Engineer: The target is a helix-turn-helix domain protein from Bacteroidota, possibly just one domain of it, and the binder is a nanobody.

Target sequence: MDNFGSRLKTLRTKQGLLMRQVAAAADVDTSMISKFENGDRLPTRRQIEKLALILNVTEQELLIQAYSEKIASDLIKEPLAEEIVELALKKLQLKK

Starting nanobody: EVQLVESGGGLVQAGGSLRLSCVASGISVSTSALAWYRQPPGNERDWVATINDQGTVYADSVKGRFTVSRDNAKNTLYLQMNSLEPEDTATYYCWDINRQIWGQGTLVTVSS

In silico complex, binder last:
């Protein structure tokens, strides 16, 4: 179960960091860290920048993990999900 | 073999300053993710600061009083501690985050 929230919790606890320490670094309150770890909320791009520093992971890893999980979650019950994602990728590649 | 050796601890009066050193071998402090932790007597280790390629971040309890720096020529990580308080009394450790290697620690005692 390698989701974004559990990834954050693992990174934090492996370093012996408290939620309030991570919250202070990300400029959010402690309840927001709990929501990120539980999957109830995704951090903003700016919050991901700050989380990446204290958790010692790349911003790129966190962004990809968070946004791919959001997209997959939004589309999991959509029968046309695969076609939608394929067309979305083509639209990104033709952006000029 | 990777080793981290802390030094510079001692007895200091409240309001005073100390600079701790963490001399590294087997790694480069310039490219490693490193942290300072401290263990007050009878308590668990507590995070103090992290430095990596993205920057430096400090625990709220030490912000504005402690500064982390590197000397790449001496392969040494420093912790400058100013305005010391009795609550800062602890054994201080440097830690290589990715390799999970601890130094042996250096004791700081702050008397009132």
């Amino acid at each position: 179960m390698d989701n974004f929230g559990s990834r954050l919790k693992t990174l934090r606890t492996k370093q012996g960091l408290l939620m309030r320490q991570v919250a202070a670094a990300a400029d959010v309150d402690t309840s927001m860290i709990s929501k990120f770890e539980n999957g109830d909320r995704l951090p903003t791009r700016r919050q991901i920048e700050k989380l990446a520093l204290i958790l010692n992971v790349t911003e790129q890893e966190l962004l990809i993990q968070a946004y791919s999980e959001k997209i997959a979650s939004d589309l999991i019950k959509e029968p046309l999900a695969e076609e939608i994602v394929e067309l979305a990728l083509k639209k990104l590649q033709l952006k000029k | 073999e990777v080793q981290l050796v802390e030094s510079g601890g001692g007895l200091v009066q409240a309001g005073g300053s100390l600079r701790l050193s963490c001399v590294a071998s087997g790694i480069s402090v310039s490219t490693s993710a490193l942290a300072w932790y401290r263990q007050p007597p009878g308590n668990e280790r507590d995070w103090v600061a992290t430095i990596n390629d993205q920057g430096t971040v400090y625990a709220d309890s030490v912000k504005g009083r402690f500064t982390v720096s590197r000397d790449n020529a001496k392969n040494t990580l420093y912790l400058q501690m100013n305005s010391l308080e009795p609550e800062d009394t602890a054994t201080y450790y440097c830690w290589d985050i990715n390799r999970q290697i601890w130094g042996q620690g250096t004791l700081v005692t702050v008397s009132s």

What is the site like?

Analyst: It is mostly helical, with some loop. Numbering runs sequentially along each chain, not by an antibody scheme. Every structure and binding effect here is a computed prediction, not a measurement.

In the binder's framework, Tyr37 hydrogen-bonds to the backbone of target Gln15, Asp46 hydrogen-bonds to Gln21, and Trp47 rests on Leu17, Gln21 and Ile54. The binder's CDR2 covers the target stretch from Ala52 to Val57, while CDR3 meets target Gln15 and Asn56.

Engineer: Take alanine 33 to valine, in CDR1. Does this mutant bind more tightly or more loosely than the starting design?

Analyst: More loosely, by prediction. Ala33 only grazes target Asn56, whereas valine packs against target Gln21 in a different pose. The branched side chain may not fit the original arrangement.

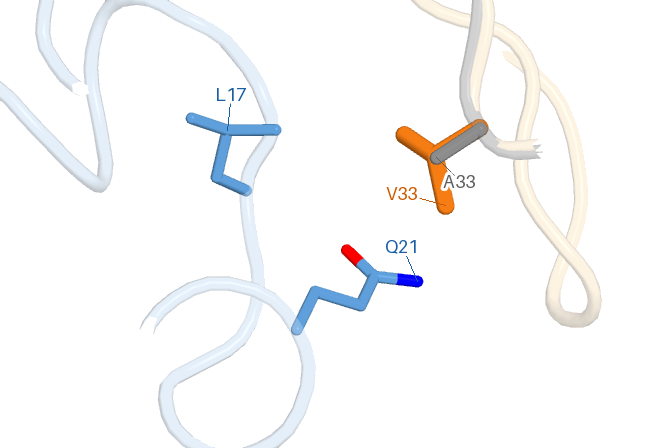
Alanine 33 to valine near target Leu17 and Gln21, with the old binder laid onto the new pose, the old side chain gray, the new orange and target residues blue. Throughout, dashed lines are the polar contacts of just the one model drawn; the text goes by what most predictions agree on, which may be fewer bonds.

Engineer: Compare the incumbent, our best design so far, with valine 57 to isoleucine plus glutamine 100 to glycine. Which binds more tightly?

Analyst: The incumbent, by a wide predicted margin. Binder Val57 in CDR2 sits against target Leu53 and Ile54, and Gln100 in CDR3 brushes target Lys14. The mutant has no dependable pose, and either mutation could be responsible.

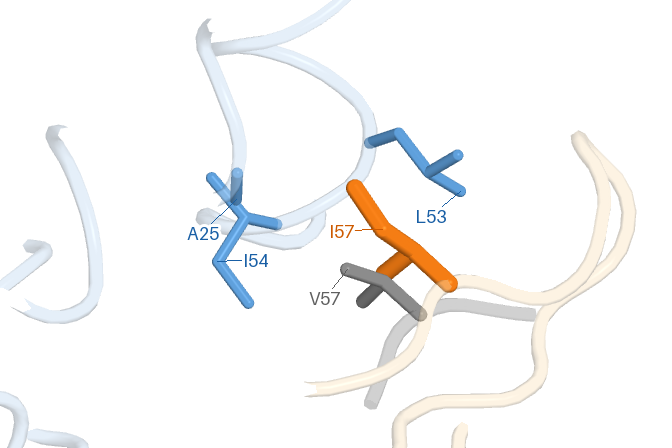
Valine 57 to isoleucine, with target Ala25, Leu53 and Ile54.

Engineer: Does alanine 33 to glycine improve affinity?

Analyst: Yes, predicted affinity improves, and this mutant becomes the incumbent. Glycine skims target Asn56 as alanine does, but binder Val57 now also reaches target Ala25. Removing the methyl group may let the binder settle closer.

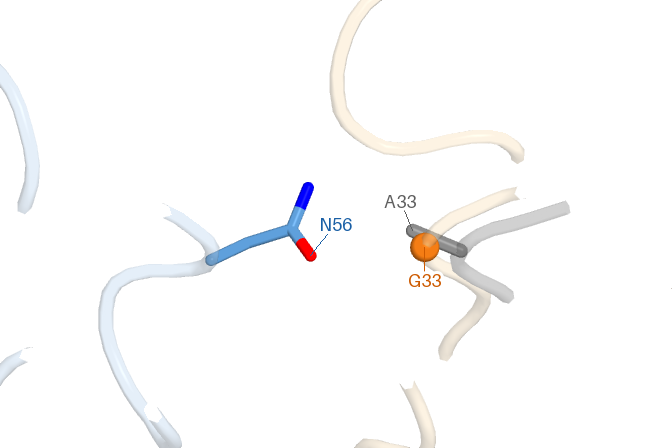
Alanine 33 to glycine, with target Asn56.

Engineer: On that Gly33 background, is glycine 55 to methionine neutral for binding?

Analyst: No, it is predicted to be highly detrimental. Gly55 in CDR2 has only slight contact with target Leu53, and the methionine mutant cannot be placed reliably. The loop may lack room for a side chain there.

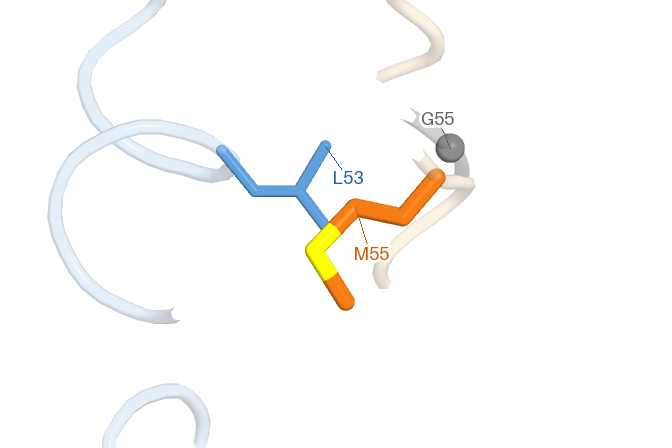
Glycine 55 to methionine near target Leu53, overlaid on the earlier pose.

Engineer: Does threonine 56 to isoleucine make binding tighter or looser?

Analyst: Neither; modelled binding is about the same, so Thr56 stays. Both side chains at this CDR2 position hardly meet target Leu53, so the added hydrophobic surface probably has little to bury against.

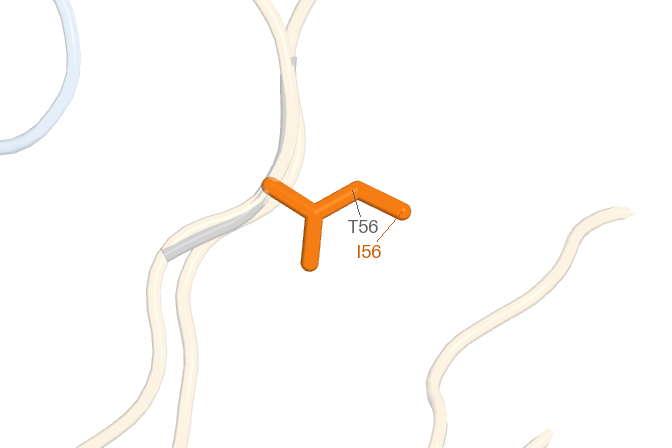
Threonine 56 to isoleucine, with no target residue close enough to draw.

Engineer: Which binds more tightly, the isoleucine 97 to threonine mutant or the incumbent?

Analyst: The incumbent is predicted to be far ahead. Ile97 in CDR3 lies against target Gln15 and Asn56, and threonine leaves no credible pose. Although those partners are polar, covering them seems to suit the larger, nonpolar side chain.

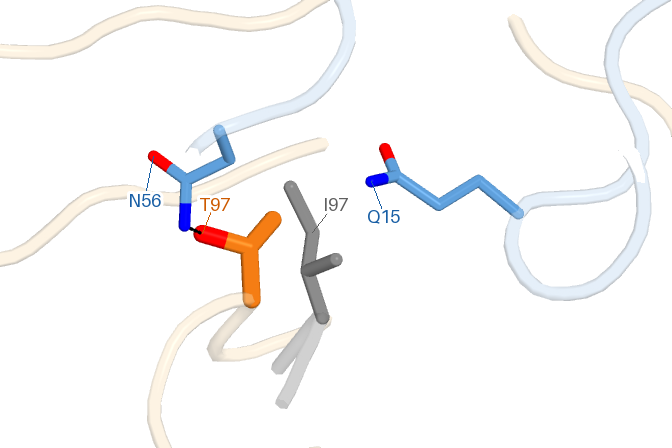
Isoleucine 97 to threonine, with target Gln15 and Asn56.

Engineer: Does glycine 55 to alanine raise affinity?

Analyst: No, computed affinity drops sharply. One added methyl group beside target Leu53 leaves the pose uncertain. That light contact explains little, but glycine can adopt backbone angles unfavorable to other residues, and CDR2 may depend on them.

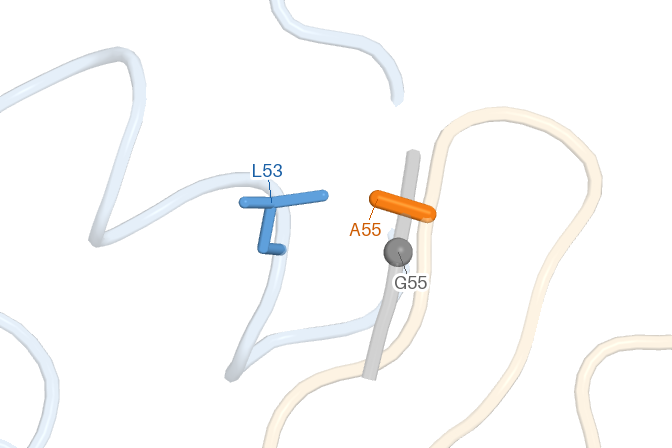
Glycine 55 to alanine, with target Leu53.

Engineer: Is valine 57 to asparagine a neutral change?

Analyst: No, the predicted loss is large, and no convincing pose remains. Binder Val57 fits against target Ala25, Leu53 and Ile54, all nonpolar. An amide there would probably shed water without finding hydrogen-bond partners.

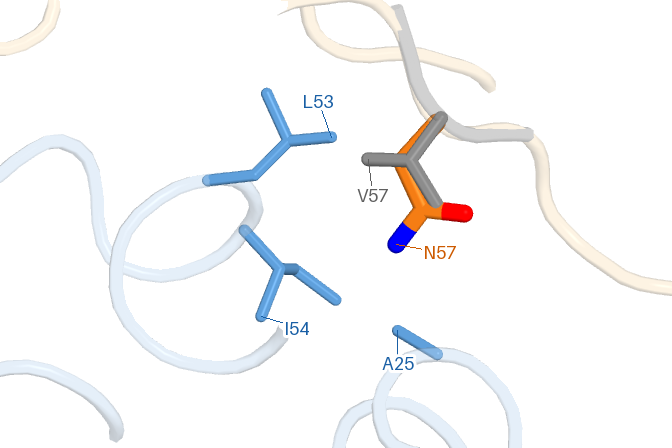
Valine 57 to asparagine near target Ala25, Leu53 and Ile54, overlaid on the earlier pose.

Engineer: With glycine 33 to glutamate and glycine 55 to leucine, is binding tighter or looser?

Analyst: Much looser in the prediction, with no reliable pose. Bulky side chains replace glycines lying beside target Asn56 and Leu53, respectively. The other position 55 mutants suggest leucine could be enough, so glutamate's share is unknown.

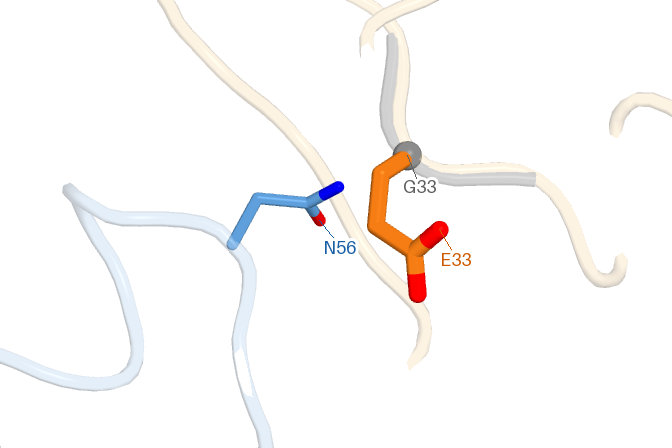
Glycine 33 to glutamate near target Asn56, overlaid on the earlier pose.

Engineer: Compare asparagine 52 to leucine plus valine 57 to aspartate with the incumbent. Which is tighter?

Analyst: The incumbent, by a large computed margin; the mutant's placement is unresolved. Binder Asn52 in CDR2 hydrogen-bonds to the target's Leu53 backbone and to Asn56, which a leucine side chain cannot do. Aspartate also brings charge to the nonpolar patch under binder Val57. Either could hurt.

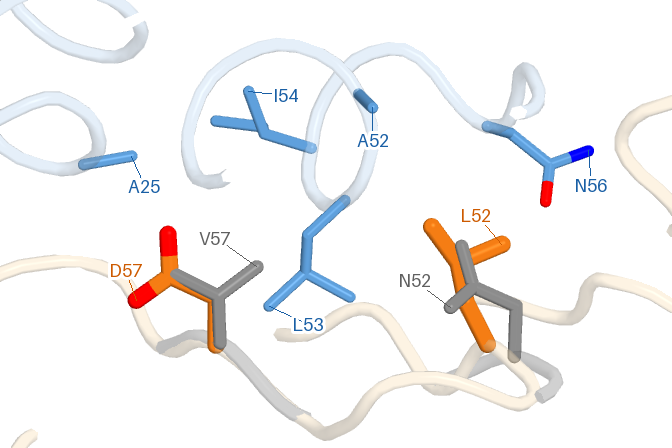
Valine 57 to aspartate and asparagine 52 to leucine near target Ala25, Leu53, Ile54 and Asn56, overlaid on the earlier pose.

Engineer: Does asparagine 52 to aspartate alone improve affinity?

Analyst: No, predicted affinity falls steeply, and the pose becomes doubtful. Aspartate keeps nearly the same shape but trades the amide's hydrogen-bond donor for a negative charge. The bonds to target Leu53 and Asn56 likely rely on that amide.

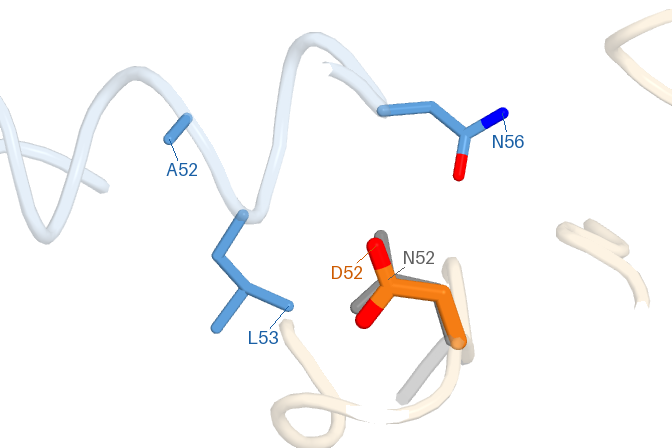
Asparagine 52 to aspartate near target Ala52, Leu53 and Asn56, overlaid on the earlier pose.

Engineer: Is asparagine 52 to valine with glycine 55 to phenylalanine neutral?

Analyst: No, the pair is predicted to be very damaging and yields no trustworthy pose. Valine cannot reproduce the hydrogen bonds to target Leu53 and Asn56, and phenylalanine puts a ring where there was no side chain. Their effects cannot be separated.

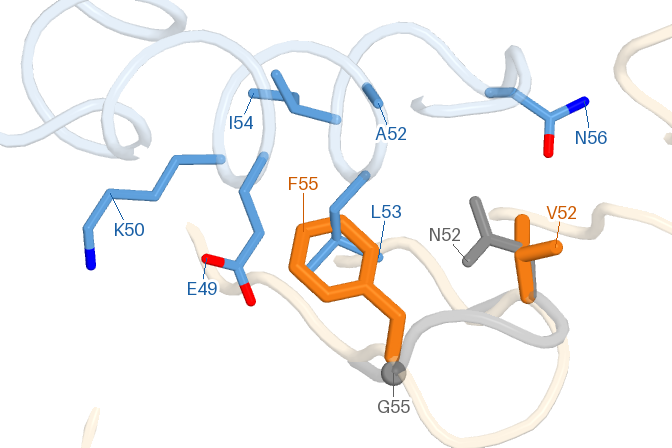
Asparagine 52 to valine and glycine 55 to phenylalanine near target Ala52, Leu53, Ile54 and Asn56, overlaid on the earlier pose.

Engineer: Does glycine 33 to alanine with valine 57 to isoleucine bind more tightly or more loosely?

Analyst: Far more loosely, as modelled, with no dependable pose. Restoring alanine beside target Asn56 makes this the starting design plus Ile57. Since the start does have a pose, isoleucine is implicated: the patch at target Leu53 and Ile54 seems to select for size as well as hydrophobicity.

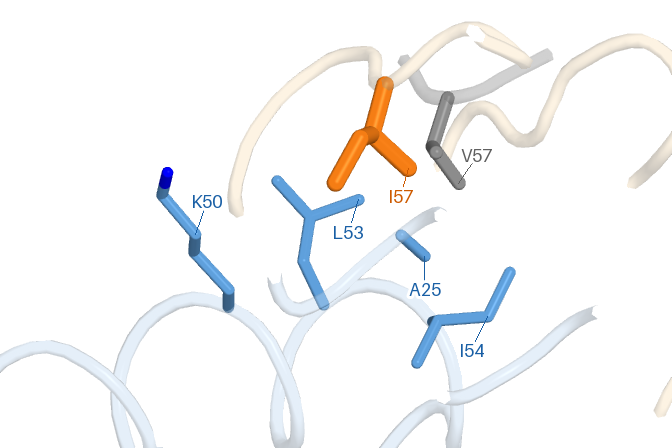
Valine 57 to isoleucine, with target Ala25, Lys50, Leu53 and Ile54.

Engineer: Which is tighter, the incumbent or tryptophan 95 to histidine plus glutamine 100 to glutamate, both in CDR3?

Analyst: The mutant is predicted to be tighter, and it becomes the incumbent. Trp95 rests on target Gln15, while His95 makes no lasting target contact. In the Gly33 design, Gln100 lies against target Lys14 and hydrogen-bonds to its backbone; Glu100 forms a salt bridge with that lysine instead. Charge pairing plausibly explains the gain, but neither mutation appears alone.

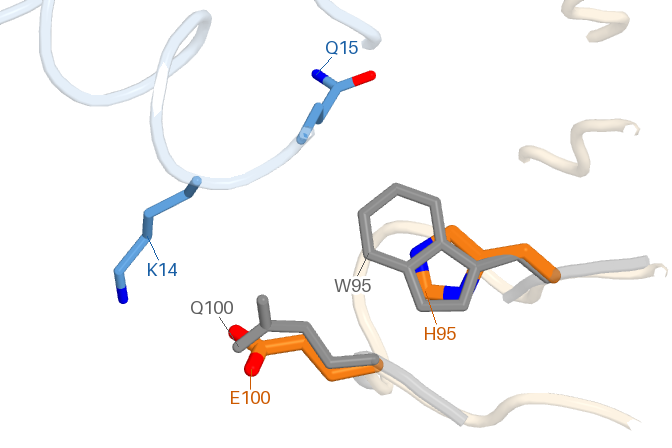
Glutamine 100 to glutamate and tryptophan 95 to histidine, with target Lys14 and Gln15.

Engineer: With Gly33, His95 and Glu100 in place, does glycine 55 to aspartate improve affinity?

Analyst: No, expected affinity drops heavily, and the pose is unreliable. A charged side chain near target Leu53 fares like the nonpolar ones, which suggests the problem is losing glycine itself.

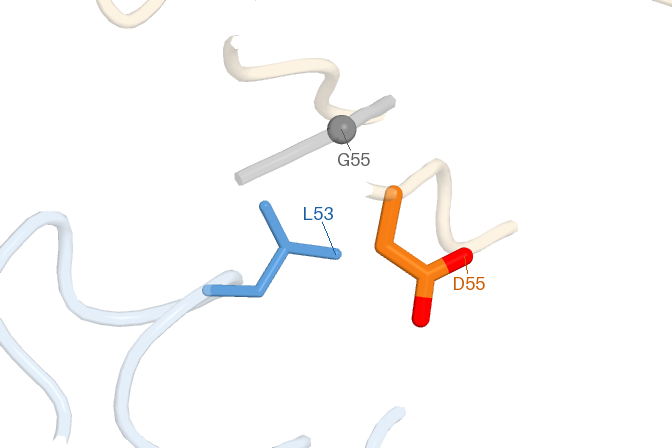
Glycine 55 to aspartate, with target Leu53.

Engineer: Is asparagine 52 to tryptophan with glutamine 54 to leucine neutral?

Analyst: No, it is strongly detrimental in the prediction, leaving no credible pose. Binder Gln54 lies on target Ala52 and Leu53 and hydrogen-bonds to the target's Val57 backbone. Replacing it along with binder Asn52 removes both amides anchoring CDR2, though their separate costs are unknown.

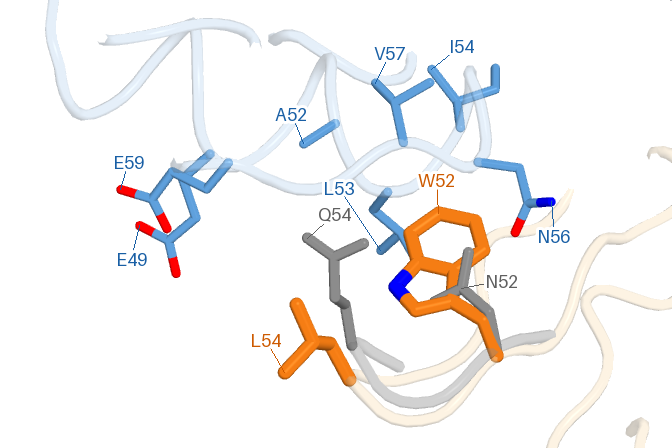
Glutamine 54 to leucine and asparagine 52 to tryptophan near target Ala52, Leu53, Asn56 and Val57, overlaid on the earlier pose.

Engineer: Does threonine 50 to leucine with asparagine 98 to glutamine tighten or loosen binding?

Analyst: It loosens predicted binding greatly, and the mutant's position is uncertain. Thr50 in CDR2 just reaches target Leu53 and Ile54, while Asn98 in CDR3 hydrogen-bonds to target Asn56. Leucine may crowd the interface, or the longer glutamine may misplace its amide.

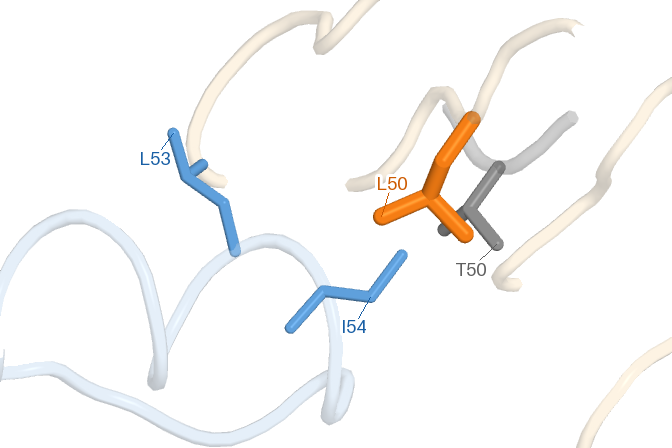
Threonine 50 to leucine, with target Leu53 and Ile54.

Engineer: Compare glycine 33 to asparagine with the incumbent. Which binds more tightly?

Analyst: The incumbent, by far, according to the prediction. An amide near target Asn56 could in principle hydrogen-bond, but no reliable pose emerges. Space is probably too limited, as the valine mutant also suggests.

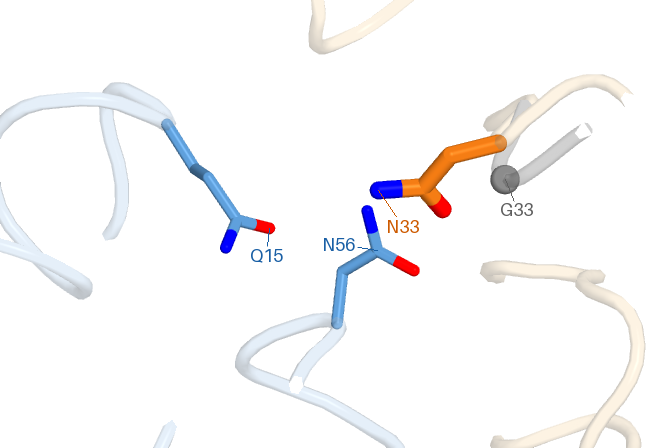
Glycine 33 to asparagine, with target Gln15 and Asn56.

Engineer: Does glycine 33 to glutamine improve affinity?

Analyst: No, computed affinity is much lower, again without a convincing pose. The longer, more flexible amide does not help beside target Asn56, consistent with this position favoring minimal size.

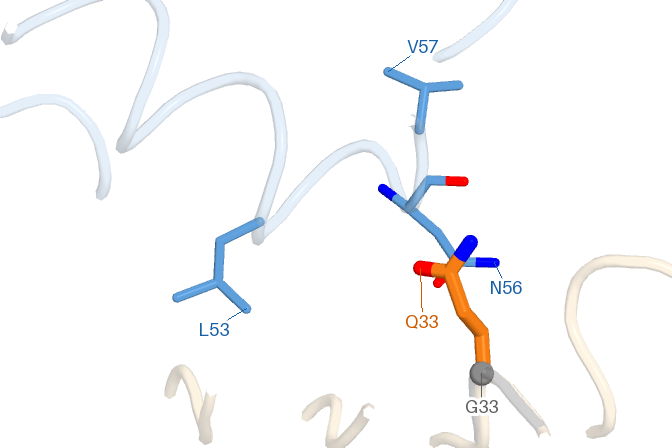
Glycine 33 to glutamine near target Leu53, Asn56 and Val57, overlaid on the earlier pose.

Engineer: Which design is best overall?

Analyst: The one carrying alanine 33 to glycine, tryptophan 95 to histidine and glutamine 100 to glutamate. It is predicted to bind far better than the start, although confidence in its interface is only moderate.

Its sequence: EVQLVESGGGLVQAGGSLRLSCVASGISVSTSGLAWYRQPPGNERDWVATINDQGTVYADSVKGRFTVSRDNAKNTLYLQMNSLEPEDTATYYCHDINREIWGQGTLVTVSS

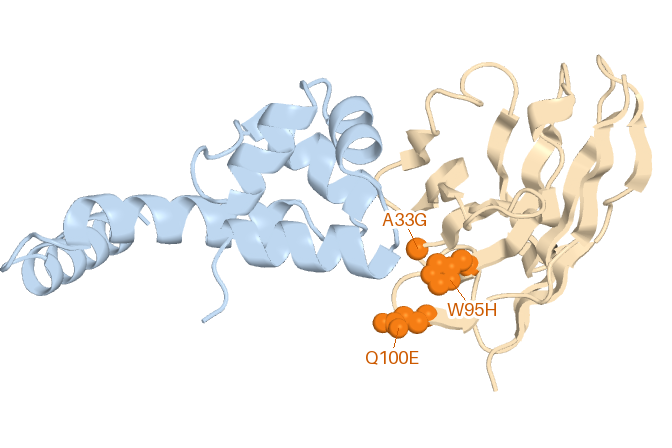
The whole final complex, with the target pale blue, the binder pale orange and side chains that differ from the start as orange spheres.

Engineer: What does this target want from a binder?

Analyst: The predictions favor a compact nonpolar valine at binder position 57, against target Ala25, Leu53 and Ile54, and a nonpolar isoleucine at 97, over target Gln15 and Asn56. They favor an amide at binder position 52, bonding to target Asn56 and the Leu53 backbone, and glycine at 33 and 55. A negative charge at 100 facing target Lys14 looks useful, though it appears only alongside His95.

Binder Gln54 and Asn98 add hydrogen bonds but change only in pairs, so their individual importance is uncertain. Framework residues Tyr37, Asp46 and Trp47 keep their contacts and are never varied, while binder position 56 tolerates isoleucine.

The predictions argue against anything larger than alanine at binder position 33, any side chain at 55, losing the amide at 52, a polar or larger residue at 57, and a smaller polar one at 97.